Student: The target is a bacterial DUF4253 domain-containing protein: MTEECKFIADFLGCEYEIFENEENDTGIINKFREWSSQGREEGFYPVIIIPSDILAEALELALEDREMENSREEIEKYREEIIKEAESIDVKKFLDERFSEYSEMHEDMDIMGEFLETEPCHGFYSHIDKAAPYNEILLVKIPVKNPWEIAAWIPMGGFNDCPEPAAQAAVFRYWYEKYKAVPAVVTYDVWELKAENPPKTEEEAESLAKEQFSFCYDIVMQAARGWDRIRALASTLKNSSAWYFWWD

The starting nanobody, numbered sequentially along its chain, is: QVQLVESGGGSVQAGGSLRLSCVASGDTFSIILMGWFRQAPGKEREGVAALTPSDGDTYYADSVKGRFTVSLDNAKNTVYLQMNSLKPEDTALYYCAALVSGLPLPLHPHGYDYWGQGTQVTVSA

Structure prediction before any mutation:
Amino acid sequence: MTEECKFIADFLGCEYEIFENEENDTGIINKFREWSSQGREEGFYPVIIIPSDILAEALELALEDREMENSREEIEKYREEIIKEAESIDVKKFLDERFSEYSEMHEDMDIMGEFLETEPCHGFYSHIDKAAPYNEILLVKIPVKNPWEIAAWIPMGGFNDCPEPAAQAAVFRYWYEKYKAVPAVVTYDVWELKAENPPKTEEEAESLAKEQFSFCYDIVMQAARGWDRIRALASTLKNSSAWYFWWD
Amino acid sequence: QVQLVESGGGSVQAGGSLRLSCVASGDTFSIILMGWFRQAPGKEREGVAALTPSDGDTYYADSVKGRFTVSLDNAKNTVYLQMNSLKPEDTALYYCAALVSGLPLPLHPHGYDYWGQGTQVTVSA
């Protein structure tokens, strides 16, 4: 176990399994599904974590930003503070203000664009490296009843336009209530969510795409030409049970 | 299904050039993006260059702009990466990848569906 992987596992303090040098995702996905079923009865959510030095550093910085020590007691206090702060965030205002800011940056183009033909997305991407297996992948049981609280347990990001953990938790709660979307995969710069009730119409998908653009600028503006529009993102969200966020 | 096979890696002195090739086979009409990625030991995999087969648009990481050129030979289903003015920092295992569905993020690896085995590039000071 690498030092960064051990740090992340110790920071979480949860039951976990390590997958080492896996050449395919069969074992990881089978265990994820098994734990998803088990967690519904036992009160936890499985999360796939790709360890890295950068993620370990983000966890340390999250504590340092609040002048907290790396101890069990203070980590638990951190989680409670983030969860409480998330309850006071006005999600609609948060998303609307970011949408306005991003739209102003692109007043010279039609950021809405057109719907495109594509297939719904149902699978996760981050845990698979088909060219070279990751040395280590963590699967962790996060013992929460409210899945949006996972963002307080794994305070990833801390750079560029990646929202602060309390905002992540608040937005994840909003999407859980609307789409049954649950955080499932995390890296230092990626979240993947699994949505049980995805949008089913173009209108619903467009509404979600605006929100996702507001939450994660880069999944629109870093896309290929013709796909760097909100309706192109919406086309990938219609009937899609897997959602992907990446911040540059 | 799509299969990708890279070739053209090797060792070269700083300032030198190499040309990588990636031959695509199988259901190549479904490909939305072809990309080149690289991974140095102990580093995260990063996007280098990509192109859109349908219109020939290209994308480059800032670190390689002006030095690397990605191109496609449609008749051979082969994508190339011409690497000029190589630096020791370019030393890495280089991968070819293809994206067939989902949101096409040209320089971000997680959306790519099919990958080659990788070819090593080593640049000596």

Tutor: All structures and binding outcomes here are predicted by computation, not measured.

Student: What happens with G102S and L105P, both in CDR3?

Tutor: The calculation strongly disfavors this candidate. Gly102 only grazes the target, while Leu105 rests against the target's Ile219, Gln222 and Ala223. With both replaced, no reliable complex emerges. Both replacements restrict the backbone, so either might distort the loop. The starting sequence remains the working design.

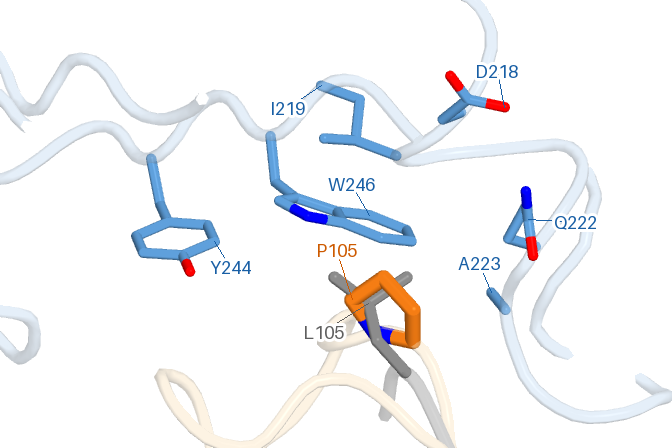
L105P overlaid on the earlier pose near target Ile219, Gln222 and Ala223, with the old side chain gray, the new one orange and target residues blue. Dashes in these pictures mark polar contacts in a single prediction; the text goes by what most predictions agree on, which may be fewer bonds.

Student: And D113E, further along CDR3?

Tutor: The ranking is essentially unchanged. The backbone of Asp113 hydrogen-bonds to the target's Lys130, which Glu113 only brushes. The charge is conserved, and that bond may matter little. Asp113 stays.

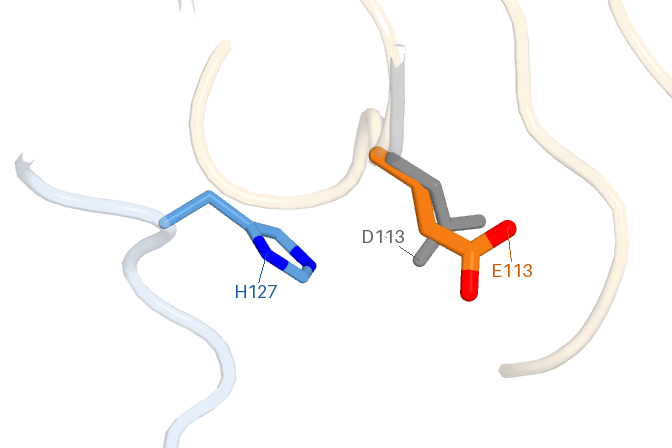
D113E with target His127.

Student: What about I32E in CDR1 with D57Y in CDR2?

Tutor: The calculation has no real preference. Ile32 is marginal to the interface, and Glu32 makes no lasting contact. Tyr57 still leans on the target's Arg225 but gives up Asp57's salt bridge. The binder's Asp55 pairs with that arginine instead, possibly compensating. Neither replacement is kept.

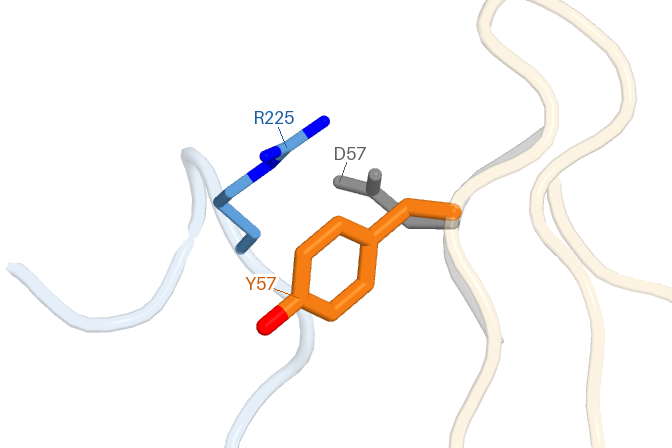
D57Y with target Arg225.

Student: How do L105Y and H108S in CDR3 fare?

Tutor: This candidate ranks higher and becomes the working design. Tyr105 keeps leucine's contacts, reaches the target's Tyr244 and hydrogen-bonds to the backbone of target Ile219. Ser108 preserves histidine's hydrogen bond to Tyr244 and its contact with target Trp246. The smaller serine may leave room for the aromatic ring, but the credit belongs to the pair.

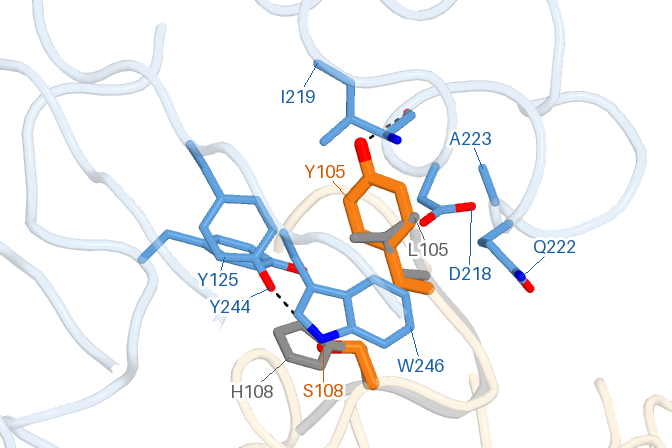
L105Y and H108S with target Ile219, Gln222, Ala223, Tyr244 and Trp246.

Student: What does L107S do in the same loop?

Tutor: It ranks lower and is dropped. Leu107 only skims the target's Trp246, and Ser107 is similarly peripheral to Trp246 and Asp248. The binder's framework Glu44 loses contact with target Tyr188, but the local contacts don't explain the decline.

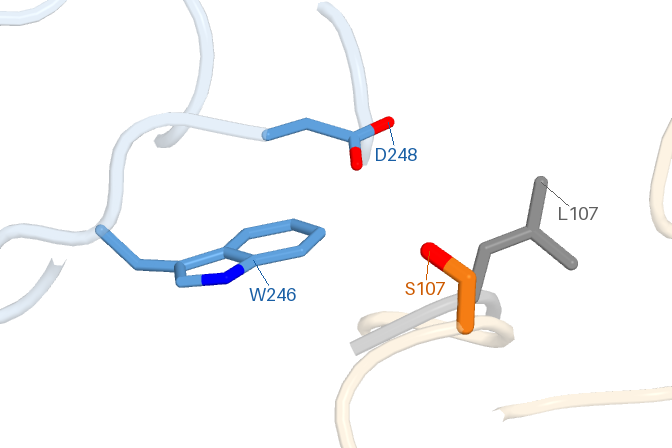
L107S with target Trp246 and Asp248.

Student: And S108K with Y112N, also in CDR3?

Tutor: The candidate ranks about level, so neither is adopted. Like serine, Lys108 hydrogen-bonds to the target's Tyr244 and touches Trp246, suggesting that different polar side chains can serve here. Asn112 gives up only tyrosine's faint contact with target Lys130.

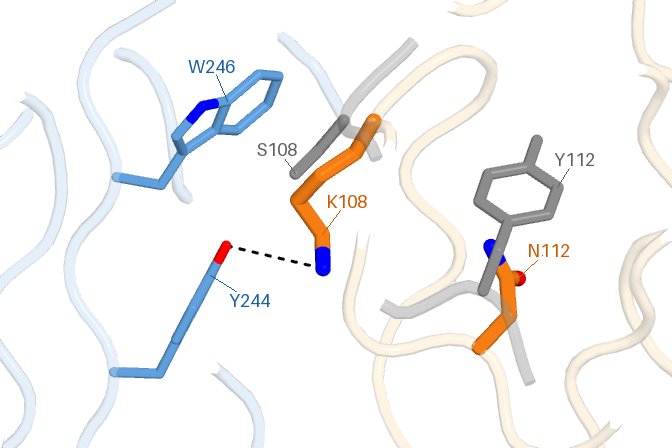
S108K and Y112N with target Tyr244 and Trp246.

Student: What comes of G111R in CDR3?

Tutor: The calculation favors it, and Arg111 joins the working design. Glycine sits only loosely near the target, whereas arginine lies against target Tyr125 and Tyr244 and hydrogen-bonds to Tyr125. Its long chain and flat, charged tip suit aromatic neighbors, which plausibly explains the gain. The binder's framework Arg45 also gains a salt bridge to target Asp129.

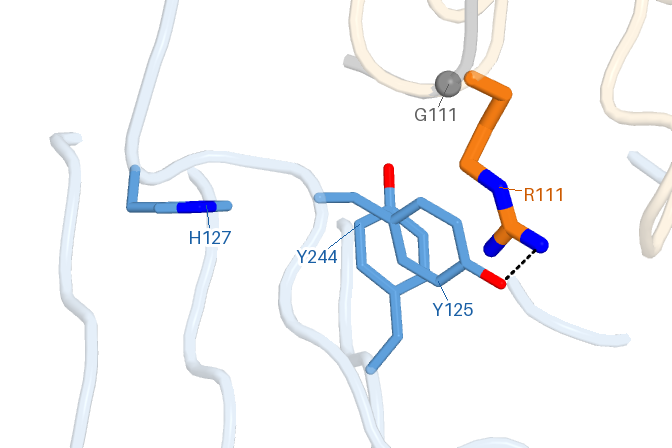
G111R with target Tyr125, His127 and Tyr244.

Student: How about Y105D with L107I?

Tutor: That candidate ranks far lower and is discarded. No dependable pose is found, so there are no new contacts to read. Aspartate puts a short, charged group where the ring meets the target's Ile219, Ala223 and Tyr244. That seems likelier to hurt than the conservative change at peripheral Leu107, though neither is isolated.

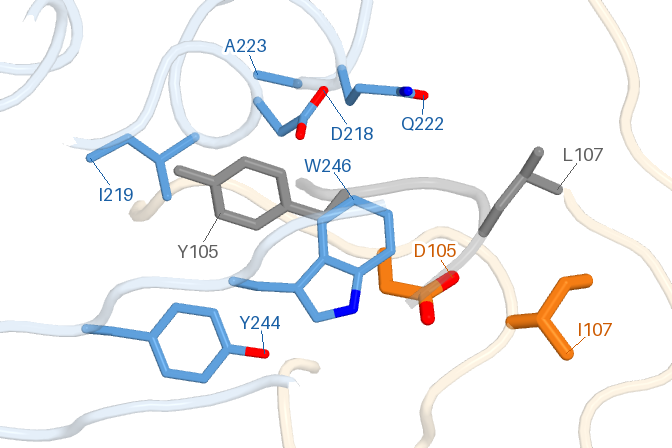
Y105D and L107I with target Ile219, Ala223, Tyr244 and Trp246.

Student: What about Y59D in CDR2 and P104F in CDR3?

Tutor: The pair is heavily disfavored, and the working design stands. Tyr59 lies against the target's Ala224 and Arg225 and hydrogen-bonds to the latter's backbone; Asp59 holds none of this. Phe104 retains proline's backbone hydrogen bond to Ala224 and its contacts with Ala224 and target Trp227. The contacts implicate the lost tyrosine, although proline's rigidity could matter too.

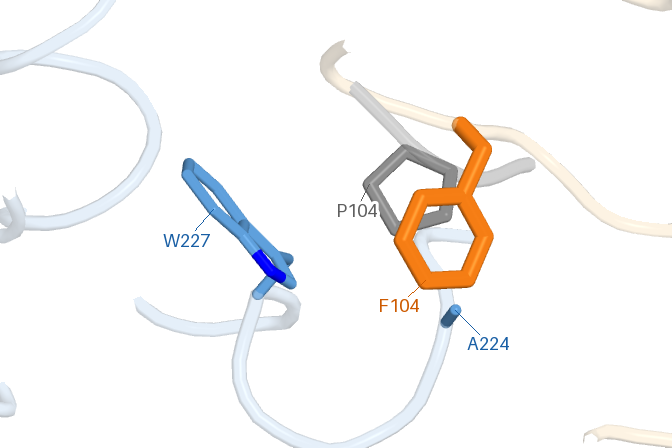
P104F with target Ala224 and Trp227.

Student: And R111S alone?

Tutor: It is disfavored, so arginine stays. Ser111 loses the contacts with target Tyr125 and Tyr244, including the hydrogen bond, and merely grazes target Lys130. The binder's Arg45 also loses its salt bridge. Polarity without reach appears insufficient at 111.

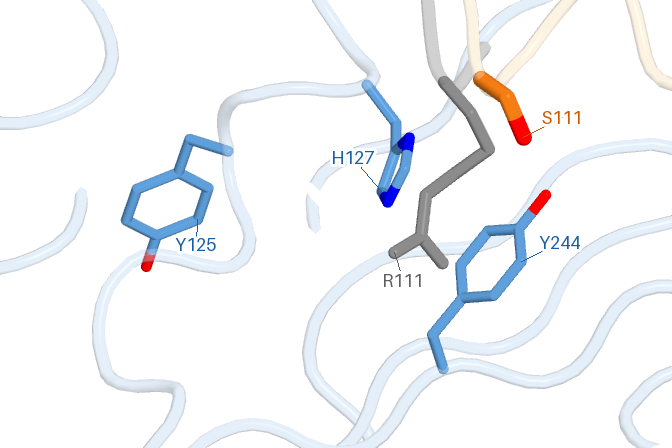
R111S with target Tyr125, His127 and Tyr244.

Student: How do Y105F and P106L in CDR3 compare?

Tutor: They leave the ranking much as it is and aren't kept. Phe105 still meets the target's Ile219, Ala223 and Tyr244, but loses the hydrogen bond and the Gln222 contact. Leu106 keeps proline's contacts with target Ala223 and Ala224 and adds a backbone hydrogen bond to Gln222. Either the ring matters more than its hydroxyl, or the changes offset each other.

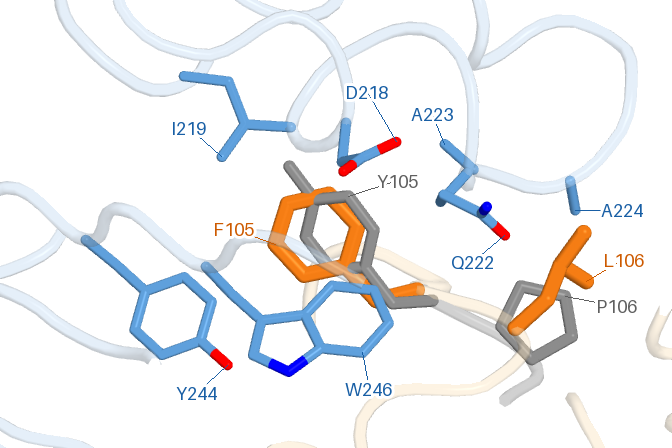
Y105F and P106L with target Ile219, Gln222, Ala223, Ala224 and Tyr244.

Student: What happens with S108E and R111G?

Tutor: The candidate ranks lower and is set aside. Glu108 hydrogen-bonds to the target's Tyr244 and now Trp246, but brings negative charge near target Asp189. Gly111 loses arginine's hold on both tyrosines. Given the earlier results at 111, that loss could suffice, so any cost of charge repulsion is uncertain.

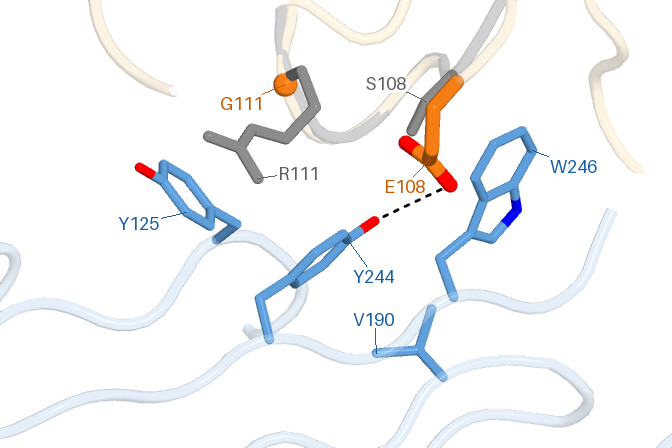
S108E and R111G with target Tyr125, Tyr244 and Trp246.

Student: And P104E with L107I?

Tutor: The calculation disfavors them, and neither carries forward. Glu104 keeps the backbone hydrogen bond to the target's Ala224 but loses Trp227, while Ile107 sits closer to target Trp246 than leucine does. A flexible, charged side chain probably suits Trp227 less well than proline's nonpolar ring.

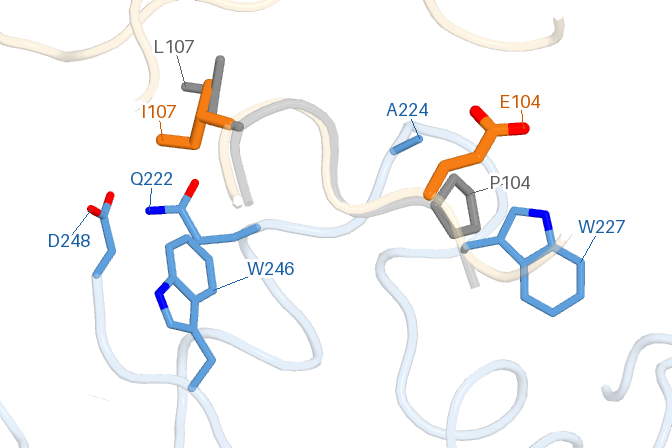
P104E and L107I with target Ala224, Trp227 and Trp246.

Student: What about Y59Q with H110I in CDR3?

Tutor: This ranks lower, leaving the working design as it is. Gln59 hydrogen-bonds to the backbone of target Ala223 but loses tyrosine's contacts with Ala224 and Arg225. Ile110 touches the target's Tyr125, Asp129 and Tyr244 but cannot supply histidine's hydrogen bond to Tyr244. Either loss could contribute.

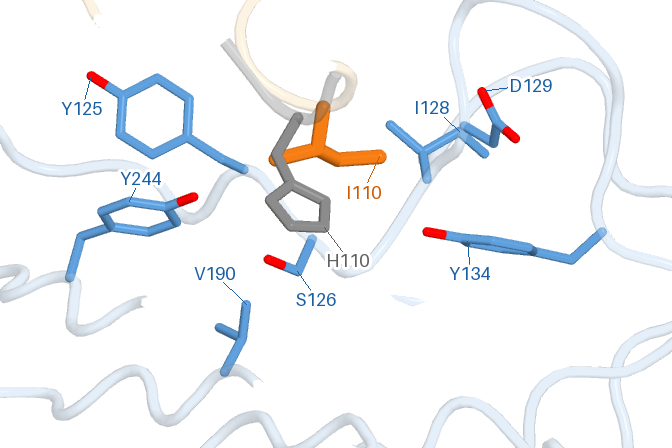
H110I with target Tyr125, Asp129 and Tyr244.

Student: How do S54G in CDR2 and L103F in CDR3 fare?

Tutor: The pair is favored and enters the working design. Position 54 has no persistent target contact either way. Leu103 touches the target's Trp227 and Thr236; Phe103 keeps both and adds Ala223, Ala232 and Leu233. The larger ring probably fills this mostly nonpolar patch better, though glycine could contribute indirectly.

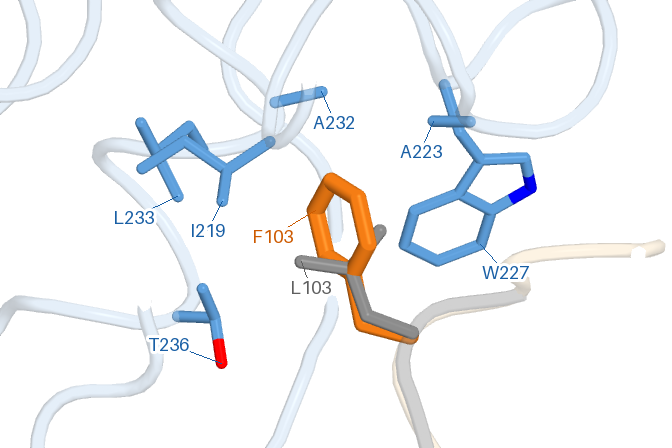
L103F with target Ala223, Trp227, Ala232, Leu233 and Thr236.

Student: And Y59E with Y105S?

Tutor: They rank far lower, with no trustworthy pose, and aren't adopted. Together they remove the ring beside the target's Ala224 and the one stretching from Ile219 to Trp246. Losing both contact surfaces is a plausible cause, but their shares can't be separated.

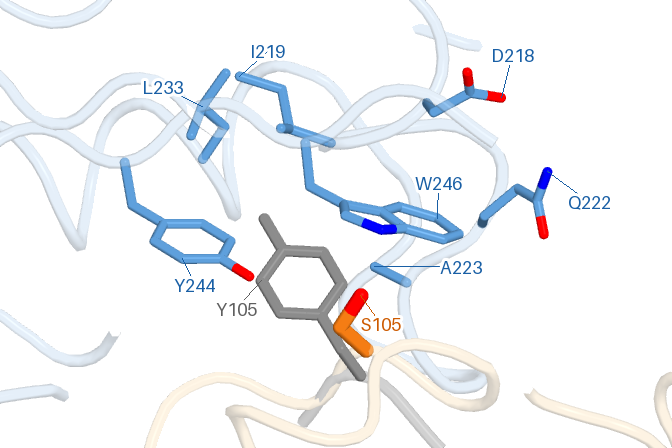
Y105S with target Ile219, Gln222, Ala223, Tyr244 and Trp246.

Student: Which design comes out best overall?

Tutor: The one carrying S54G, L103F, L105Y, H108S and G111R, which ranks far above the start and has a confidently predicted interface: QVQLVESGGGSVQAGGSLRLSCVASGDTFSIILMGWFRQAPGKEREGVAALTPGDGDTYYADSVKGRFTVSLDNAKNTVYLQMNSLKPEDTALYYCAALVSGFPYPLSPHRYDYWGQGTQVTVSA

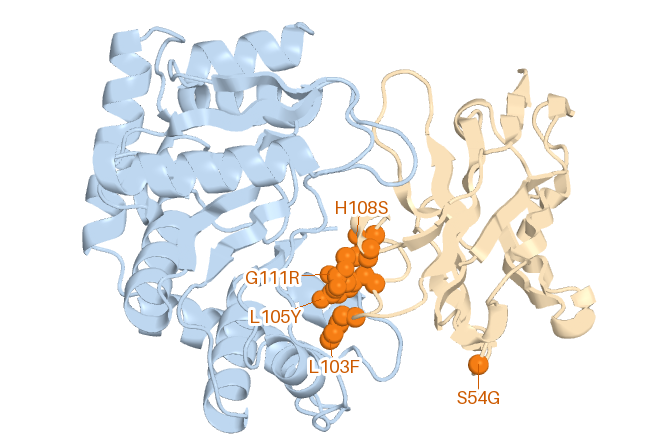
The final complex, with the target pale blue, the binder pale orange and side chains differing from the start as orange spheres.

Student: So what does this target want from a binder?

Tutor: The predictions favor a CDR3 that covers its nonpolar and aromatic surface. That means Phe103 against the target's Trp227, Ala232 and Leu233, Pro104 beside Ala224 and Trp227, and an aromatic ring at 105 spanning Ile219, Ala223 and Tyr244. Position 108 accommodates a hydrogen-bonding partner for target Tyr244, and 111 favors arginine's reach to Tyr125 and Tyr244.

Outside CDR3, the favored design keeps Tyr59 against target Ala224, an aspartate paired with target Arg225, and framework Arg45 paired with target Asp129.

The calculation disfavors glycine or serine at 111, and serine at 107 despite its slight contact. Candidates that replace Tyr59, put glutamate at 104 or isoleucine at 110, or put proline, aspartate or serine at 105 also rank lower. Each of those carries a second replacement, so they are cautions with shared blame.